# Mutating a nanobody against a STAS/SEC14 domain protein

The target is a STAS/SEC14 domain-containing protein from Bacteroidota.

Target sequence: MEVTIDDQDGVIMRRFSGEVCFEDMIESWNRLLTSYPNLKQYKGILTNFLEADIKHEDNNLNGIVEFLKGYLDQLKDLKIAIVMDTPMVTNTIIVGQRVKSLQIKPFSTVEAALQWIEN

Starting nanobody: QVQLQESGGGLVQAGGSLRLSCAASGRTSGIYSMGWFRQAPGTEREFVAAILWSDGSTYYADSVKGRFTISIDKAKNTVYLQMNSLKPEDTAVYYCAALRTGSSGRIDAYWGQGTQVTVSS

Predicted starting complex, target first:
Amino acid sequence: MEVTIDDQDGVIMRRFSGEVCFEDMIESWNRLLTSYPNLKQYKGILTNFLEADIKHEDNNLNGIVEFLKGYLDQLKDLKIAIVMDTPMVTNTIIVGQRVKSLQIKPFSTVEAALQWIEN
Amino acid sequence: QVQLQESGGGLVQAGGSLRLSCAASGRTSGIYSMGWFRQAPGTEREFVAAILWSDGSTYYADSVKGRFTISIDKAKNTVYLQMNSLKPEDTAVYYCAALRTGSSGRIDAYWGQGTQVTVSS
């Protein structure tokens, strides 16, 4: 599993490759929040799963939902794009509907996600 | 290892209804979600609806809430999409999708071949 986190033009980019489990996702969120203590200067966060193989684990979605609920004040004004081109998009929809105070949307390409974040 | 076969697409006038079906065959043990996506020409494939096997919970895109209903027949490994009050904007190829947990814990994701829905004004 490899994760890169950087930013360009007001968008924080989180890119996964290889096998990704629940703990990897949470750890990368902790890295992001530590590396970017002032999220207010950013328009959004783009998470790229196009090269990732995500493992299914019991309560994986619940764990992600509970983590995000712990950071609502920090995340509530950001657009959070999730890029994946498989039926795994269903998981993103479920998380977004369980944490409606956040703006979480799935896209099949990085270009579409960036356009949404910029507008 | 999982094959998805859609049926029920076609041409319908605005305000009309269609019912899509998708049967899963092959290695169907471990399927935990089935659903529908759609793609119109020049656009990205978008989520429409999904249902979870465990508790039957359903999820819908905002653009279809109140008009579309997803349901399952677990004994036949078949998902249905009842589409009512159809609009020209619903015109697309509709793809069945399935998520399955493999023995290694990886999620295997499957697409169907698609069925065309055309809604005339």

The site combines a target loop around Ile54, Lys55 and His56, met by the nanobody's CDR3, with a largely hydrophobic helical stretch from Pro87 to Arg98, met by CDR3, CDR2 and the framework. Numbering runs sequentially along each chain, without an antibody scheme. All structures and outcomes here are computed, not measured: each verdict reflects how a structure prediction model rates the interface. Every mutation is in the nanobody, and each mutant is compared with the parent sequence, the best design so far.

1. The CDR3 mutations p.Ile107Pro and p.Ala109Met replace an isoleucine lying against target Ile54, Lys55, His56 and Met88, and an alanine resting on target Pro87. Predicted binding is reduced. Met109 gains contacts, but Pro107 loses the backbone hydrogen bond to target Ile54. Proline has no amide hydrogen to donate, which may explain the decline.

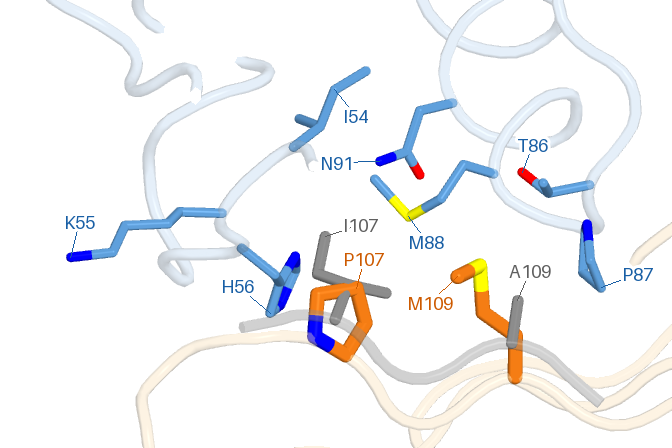
p.Ile107Pro and p.Ala109Met near target Ile54, His56 and Pro87, with old side chains gray, new ones orange and target residues blue. Here and below, any dashes link polar atoms that lie close in one sampled model; a bond that most other predictions lack is treated as absent in the text.

2. In CDR1, p.Ser33Asp changes a serine that only grazes target Thr90. Predicted binding is unchanged. The aspartate brushes target Thr90 and Ile94, apparently too lightly to matter.

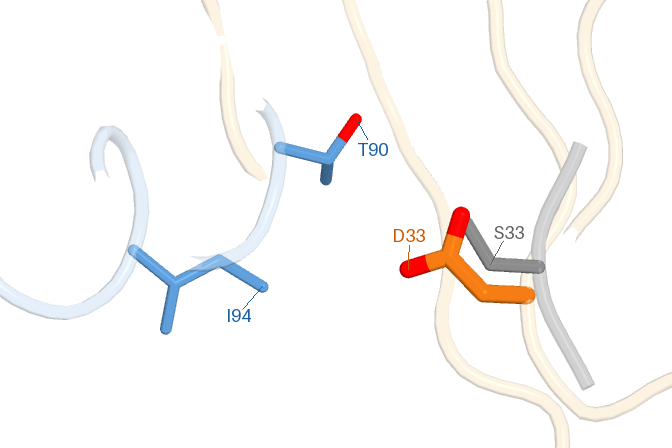
p.Ser33Asp beside target Thr90 and Ile94.

3. Next come p.Asp108Glu, at a CDR3 position with no lasting target contact, and p.Ala109Gly, which removes the methyl group on target Pro87. Computed binding goes up, and this mutant becomes the parent sequence. Glu108 still has no steady partner and Gly109 hardly reaches the proline, so the contacts explain neither the gain nor which mutation supplies it.

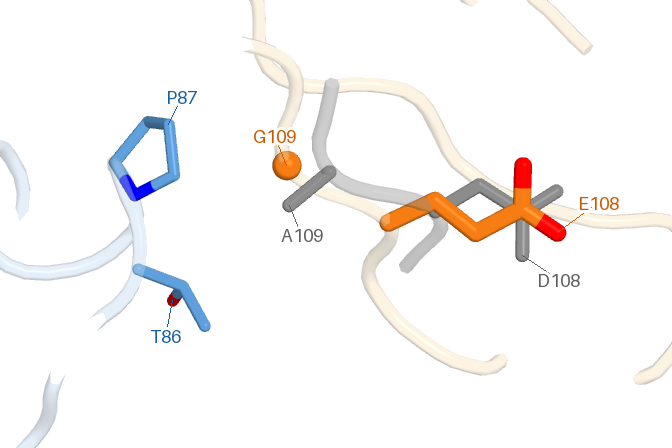
p.Ala109Gly and p.Asp108Glu near target Thr86 and Pro87.

4. The mutation p.Tyr59Gln removes a CDR2 ring lying on target Ile94, Gln97 and Arg98, while p.Arg106Glu reverses a CDR3 charge paired with target Glu19 and close to target Asp53. Predicted binding is much weaker. The nanobody adopts a different pose, with Glu106 forming a salt bridge to target Lys105. Losing the ring, placing an acid among acids, or both could dislodge it.

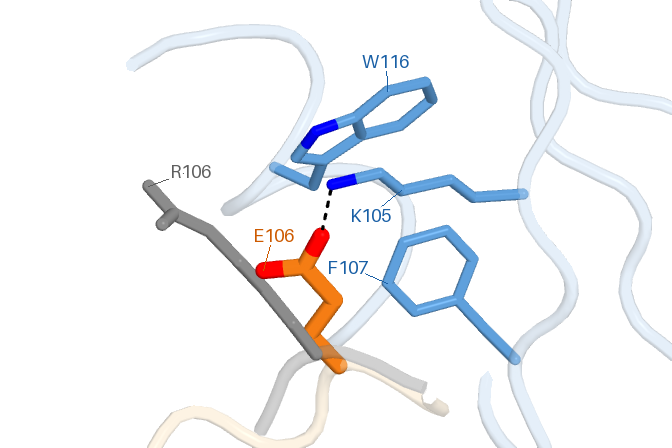
p.Arg106Glu with target Lys105, Phe107 and Trp116, the old binder overlaid on the new pose.

5. This mutant combines p.Leu52Met, on target Ile94, with p.Ser104Lys and p.Gly109His, where the old residues skim target Lys55 and Pro87 respectively. It is far inferior by the score. Met52 keeps its partner and His109 settles on the proline, but binder Thr101 leaves target His56. Bulk at 109 or repulsion between the two lysines may be responsible.

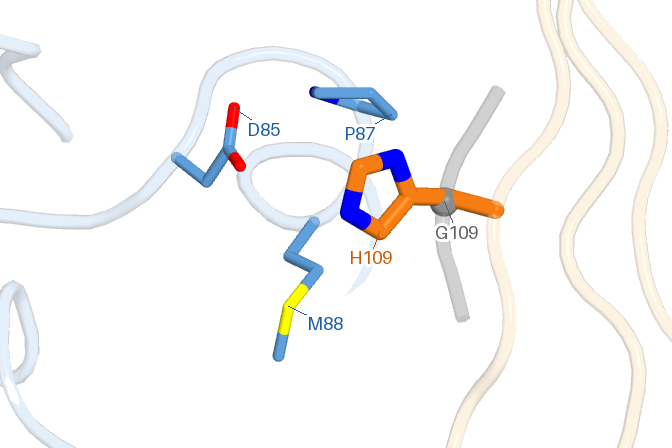
p.Gly109His near target Asp85, Pro87 and Met88.

6. Here p.Tyr59Trp, p.Leu99Trp and p.Thr101Asn alter residues that touch, in turn, the target helix around Ile94, target Pro87 and Met88, and target His56. Computed binding goes down sharply. The model cannot place the nanobody reliably, perhaps because two tryptophans overfill the interface.

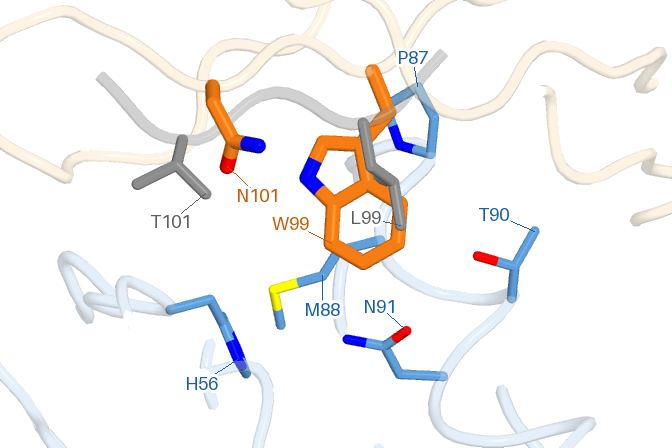
p.Leu99Trp and p.Thr101Asn with target His56, Pro87 and Met88.

7. On its own, p.Ile107Leu reshapes the side chain against target Ile54, Lys55, His56 and Met88. Predicted binding stays about level. Leucine keeps the backbone bond to Ile54 and the packing on His56 and Met88, which seems to be enough.

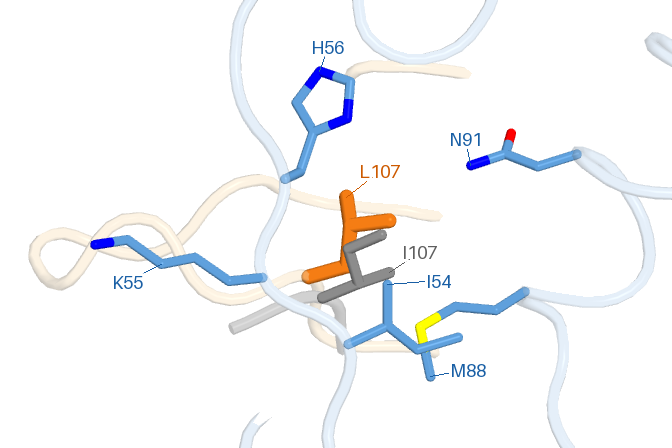
p.Ile107Leu beside target Ile54, His56 and Met88.

8. The mutations p.Leu52Ser and p.Tyr59Arg replace two CDR2 residues covering target Ile94, and p.Ile107Val shortens the residue against the target's His56 loop. Predicted binding is weaker. Ser52 loses contact and Arg59 touches only Ile94, while Val107 retains its backbone bond. Thinner coverage of the helix is a plausible cause.

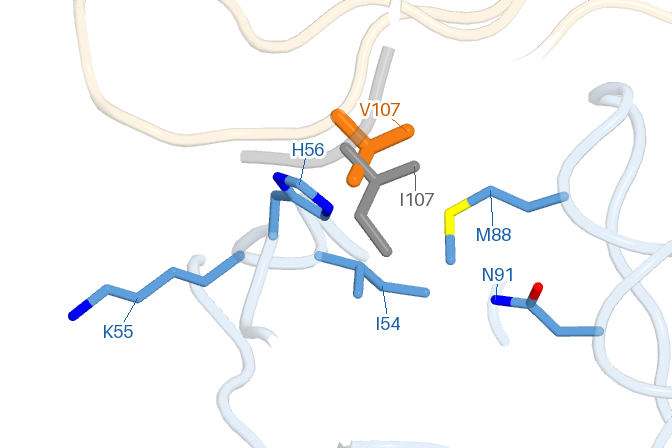
p.Ile107Val beside target Ile54, His56 and Met88.

9. With p.Leu99Gln, a CDR3 leucine on target Pro87 and Met88 becomes polar. Predicted binding is improved, and the mutation joins the parent sequence. Gln99 still lies on the proline and adds a hydrogen bond to target Asn91, while binder Ser104 gains a backbone bond to target Lys55. Glutamine probably suits this spot because its stem packs while its amide reaches a polar partner.

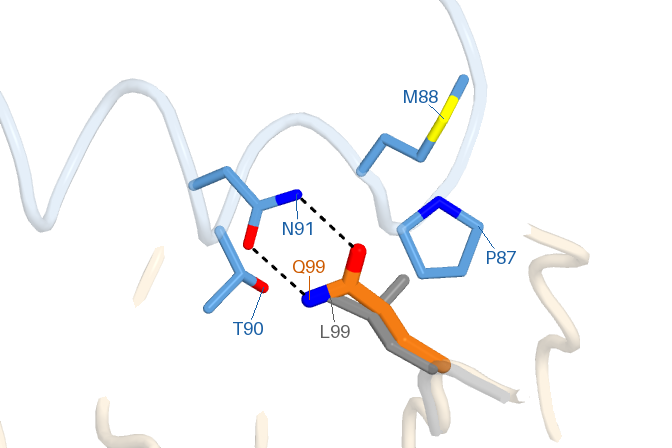
p.Leu99Gln among target Pro87, Met88 and Asn91.

10. Now p.Thr101Arg accompanies p.Ile107Leu, both at residues that touch target His56. The score barely moves. Arg101 trades the histidine contact for a salt bridge to target Asp58, and Leu107 keeps its backbone bond. The new charge pair may only offset the lost packing.

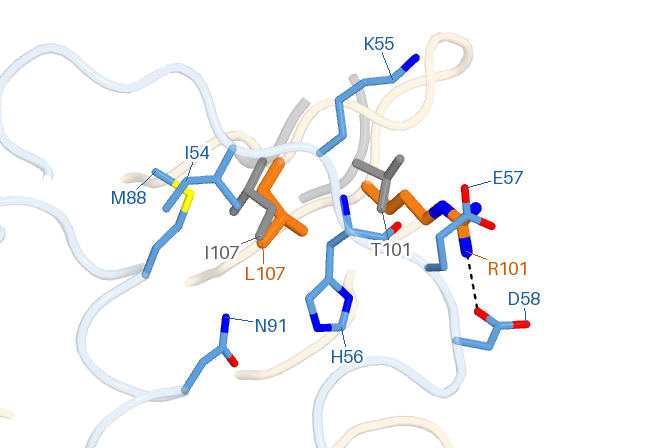
p.Ile107Leu and p.Thr101Arg near target His56 and Asp58.

11. This mutant carries p.Ser33Asn, at a position without steady contact, p.Gln99Leu, at the partner of target Asn91, and p.Ile107Pro, at the backbone link to target Ile54. Predicted binding is greatly reduced. Asn33 bonds to Asn91, but the hydrogen bonds from positions 99 and 107 vanish, as does the one from binder Ser104. Those losses likely outweigh the gain.

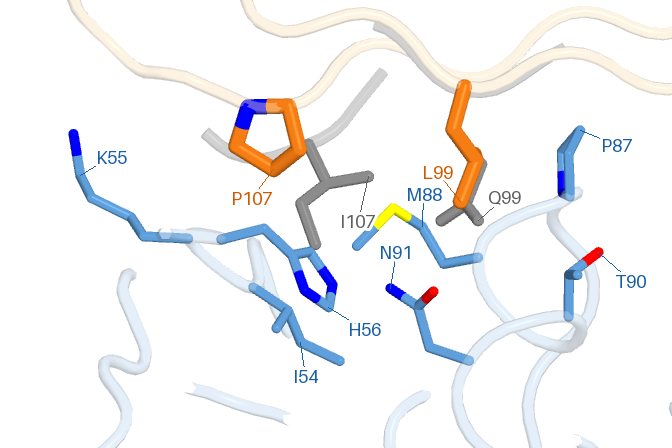
p.Ile107Pro and p.Gln99Leu with target Ile54, Pro87 and Asn91.

12. The mutations p.Ser33Asp and p.Trp53Val change residues with no persistent target contact, and p.Ile107Leu again changes the one against the target's His56 loop. Computed binding goes down. Val53 finds no partner, Asp33 makes only glancing contacts and Leu107 keeps its backbone bond. Since the other two mutations were neutral singly, suspicion falls on losing Trp53, which may support the binder's own loops.

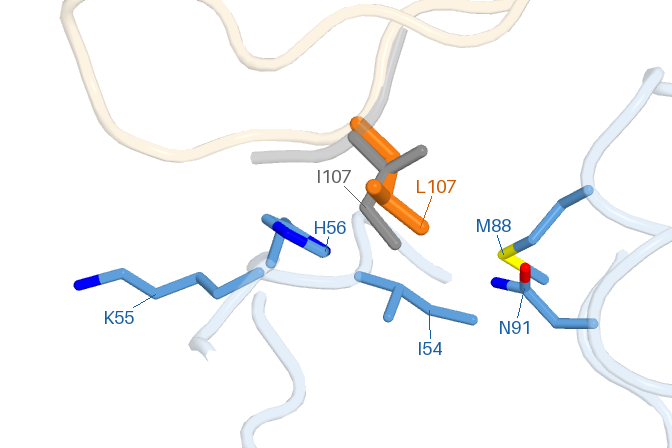
p.Ile107Leu near target Ile54, His56 and Met88.

13. Three CDR3 mutations, p.Gln99Phe, p.Ile107Pro and p.Gly109Ala, affect the bond to target Asn91, the backbone bond to target Ile54 and a faint contact with target Pro87. The mutant is far inferior by the score. No dependable pose emerges. Neither phenylalanine nor proline can donate the hydrogen bond its predecessor could, which may contribute.

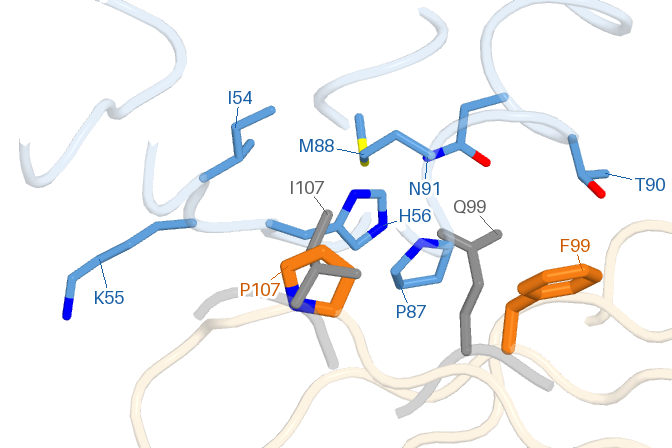
p.Ile107Pro and p.Gln99Phe with target Ile54, Pro87 and Asn91.

14. In CDR1, p.Tyr32Arg replaces a ring on target His56, alongside p.Ser33Asp, at a residue with no steady partner, and p.Ile107Leu, against the same target loop. Predicted binding is stronger, and all three mutations pass into the parent sequence. Arg32 forms a salt bridge with target Asp58 and a hydrogen bond with target Asn91. The interface shifts: Leu107 now bonds to the backbone of target His56, and binder Tyr59 reaches target Ile93. Arginine is the likeliest contributor, given the earlier neutral results for its companions, but it is never tested alone.

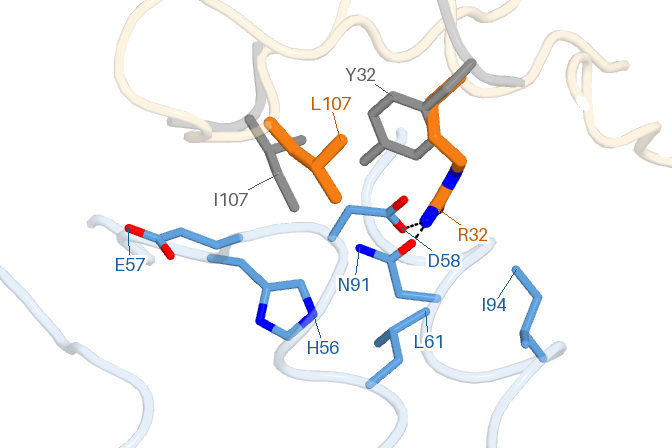
p.Ile107Leu and p.Tyr32Arg with target His56, Asp58 and Asn91, the old binder overlaid on the new pose.

15. The pair p.Arg32Leu and p.Gly105His changes the partner of target Asp58 and Asn91 and a CDR3 glycine skimming target His56 to Asp58. Computed binding goes down steeply. Leu32 falls back on target His56, whose backbone now bonds to His105 instead of binder Leu107. Losing the arginine's polar contacts probably matters, though the added histidine may too.

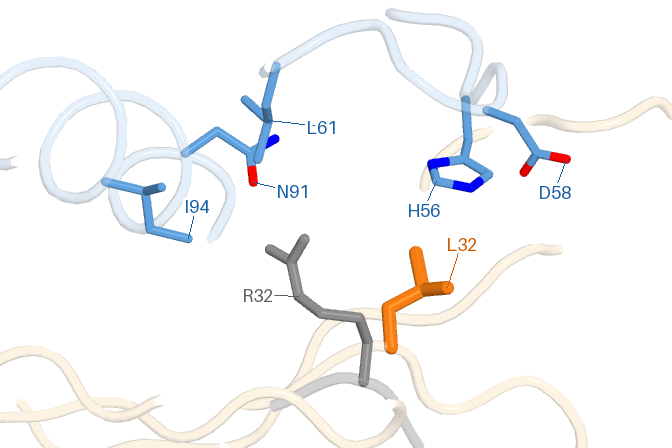
p.Arg32Leu near target His56, Asp58 and Asn91.

16. Three reversions follow: p.Arg32Tyr at the salt bridge to target Asp58, and p.Asp33Ser and p.Gly109Ala at light contacts with target Thr90 and Pro87. Predicted binding is reduced. Tyr32 returns to target His56, Ala109 rests on the proline and several earlier contacts reappear. This again fits a preference for arginine at 32, without isolating it.

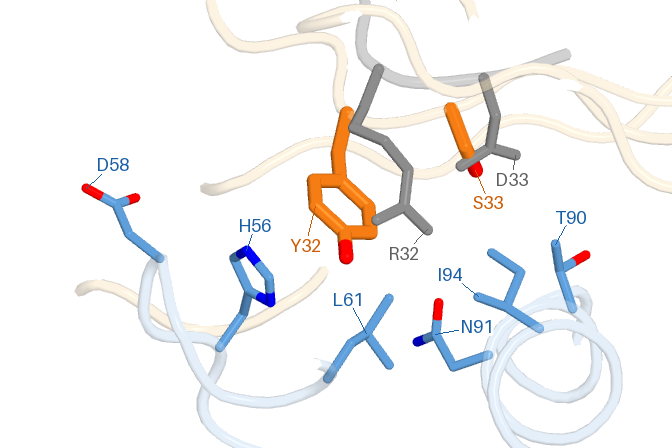
p.Arg32Tyr and p.Asp33Ser near target His56, Asp58 and Thr90.

17. Alone, p.Tyr59Arg replaces the ring spanning target Ile93, Ile94 and Gln97. The mutant is inferior by the score. Arg59 gains a hydrogen bond to Gln97 but loses Ile94, suggesting that a flexible, charged chain covers this hydrophobic patch less well than tyrosine.

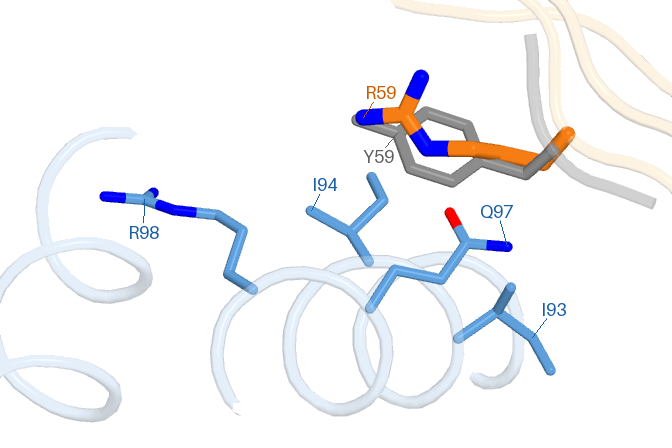
p.Tyr59Arg against target Ile93, Ile94 and Gln97.

18. The mutations p.Gln99Pro and p.Gly109Ala replace the glutamine on target Pro87, Met88 and Asn91 and the glycine just reaching Pro87. Predicted binding is much weaker. The model finds no trustworthy placement. Proline cannot reproduce the side-chain bond to Asn91 and may distort CDR3, although alanine's share is unknown.

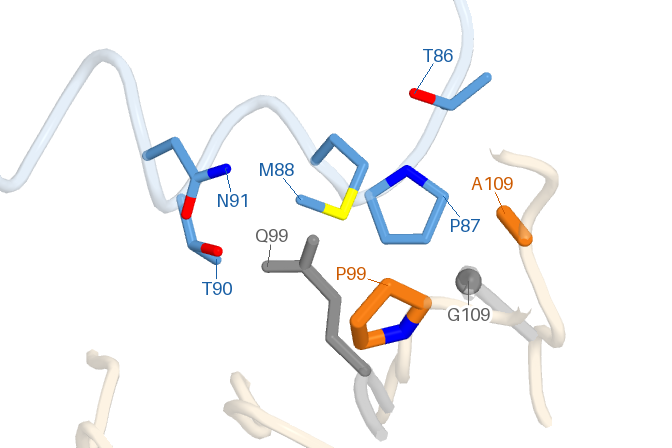
p.Gln99Pro and p.Gly109Ala near target Pro87, Met88 and Asn91.

The best design overall is mutant 14, which carries p.Tyr32Arg, p.Ser33Asp, p.Leu99Gln, p.Ile107Leu, p.Asp108Glu and p.Ala109Gly. Its predicted binding is much stronger than that of the starting nanobody, and its interface is modelled with confidence.

Final sequence: QVQLQESGGGLVQAGGSLRLSCAASGRTSGIRDMGWFRQAPGTEREFVAAILWSDGSTYYADSVKGRFTISIDKAKNTVYLQMNSLKPEDTAVYYCAAQRTGSSGRLEGYWGQGTQVTVSS

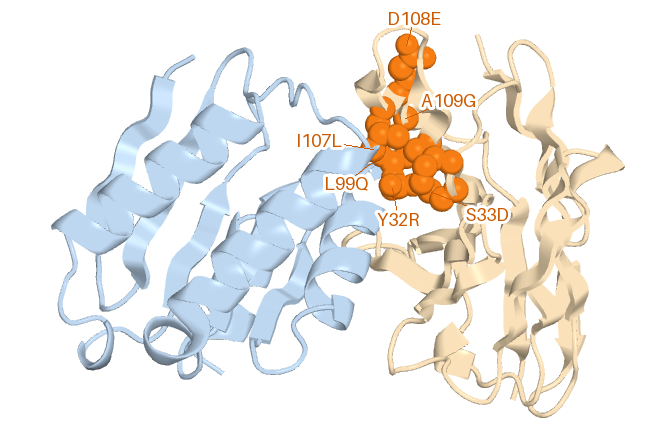
The final complex, with the target pale blue, the binder pale orange and side chains that differ from the start as orange spheres.

Against this target, the predictions favor a hydrophobic core edged with well-placed polar groups. Binder Phe37, Phe47, Tyr59, Ala97 and Trp111 cover the target surface from Thr86 to Gln97, and Tyr59 is preferred to arginine. Of these, only position 59 is varied. At the edge, the predictions favor binder Gln99 reaching target Asn91, and binder Arg32 bridging target Asp58 and Asn91. Position 107 suits leucine or isoleucine, with a backbone free to bond to the target's His56 loop. Binder Arg106 pairs with target Asp53, and binder Glu44 bonds to target Ser108 and Thr109.

The predictions argue against proline at binder positions 99 or 107, aromatic bulk at 99, an acid at 106, anything larger than glycine at 109 and removal of Trp53. These warnings all come from combined mutations, so they are less certain than the single-mutation results at positions 59 and 99.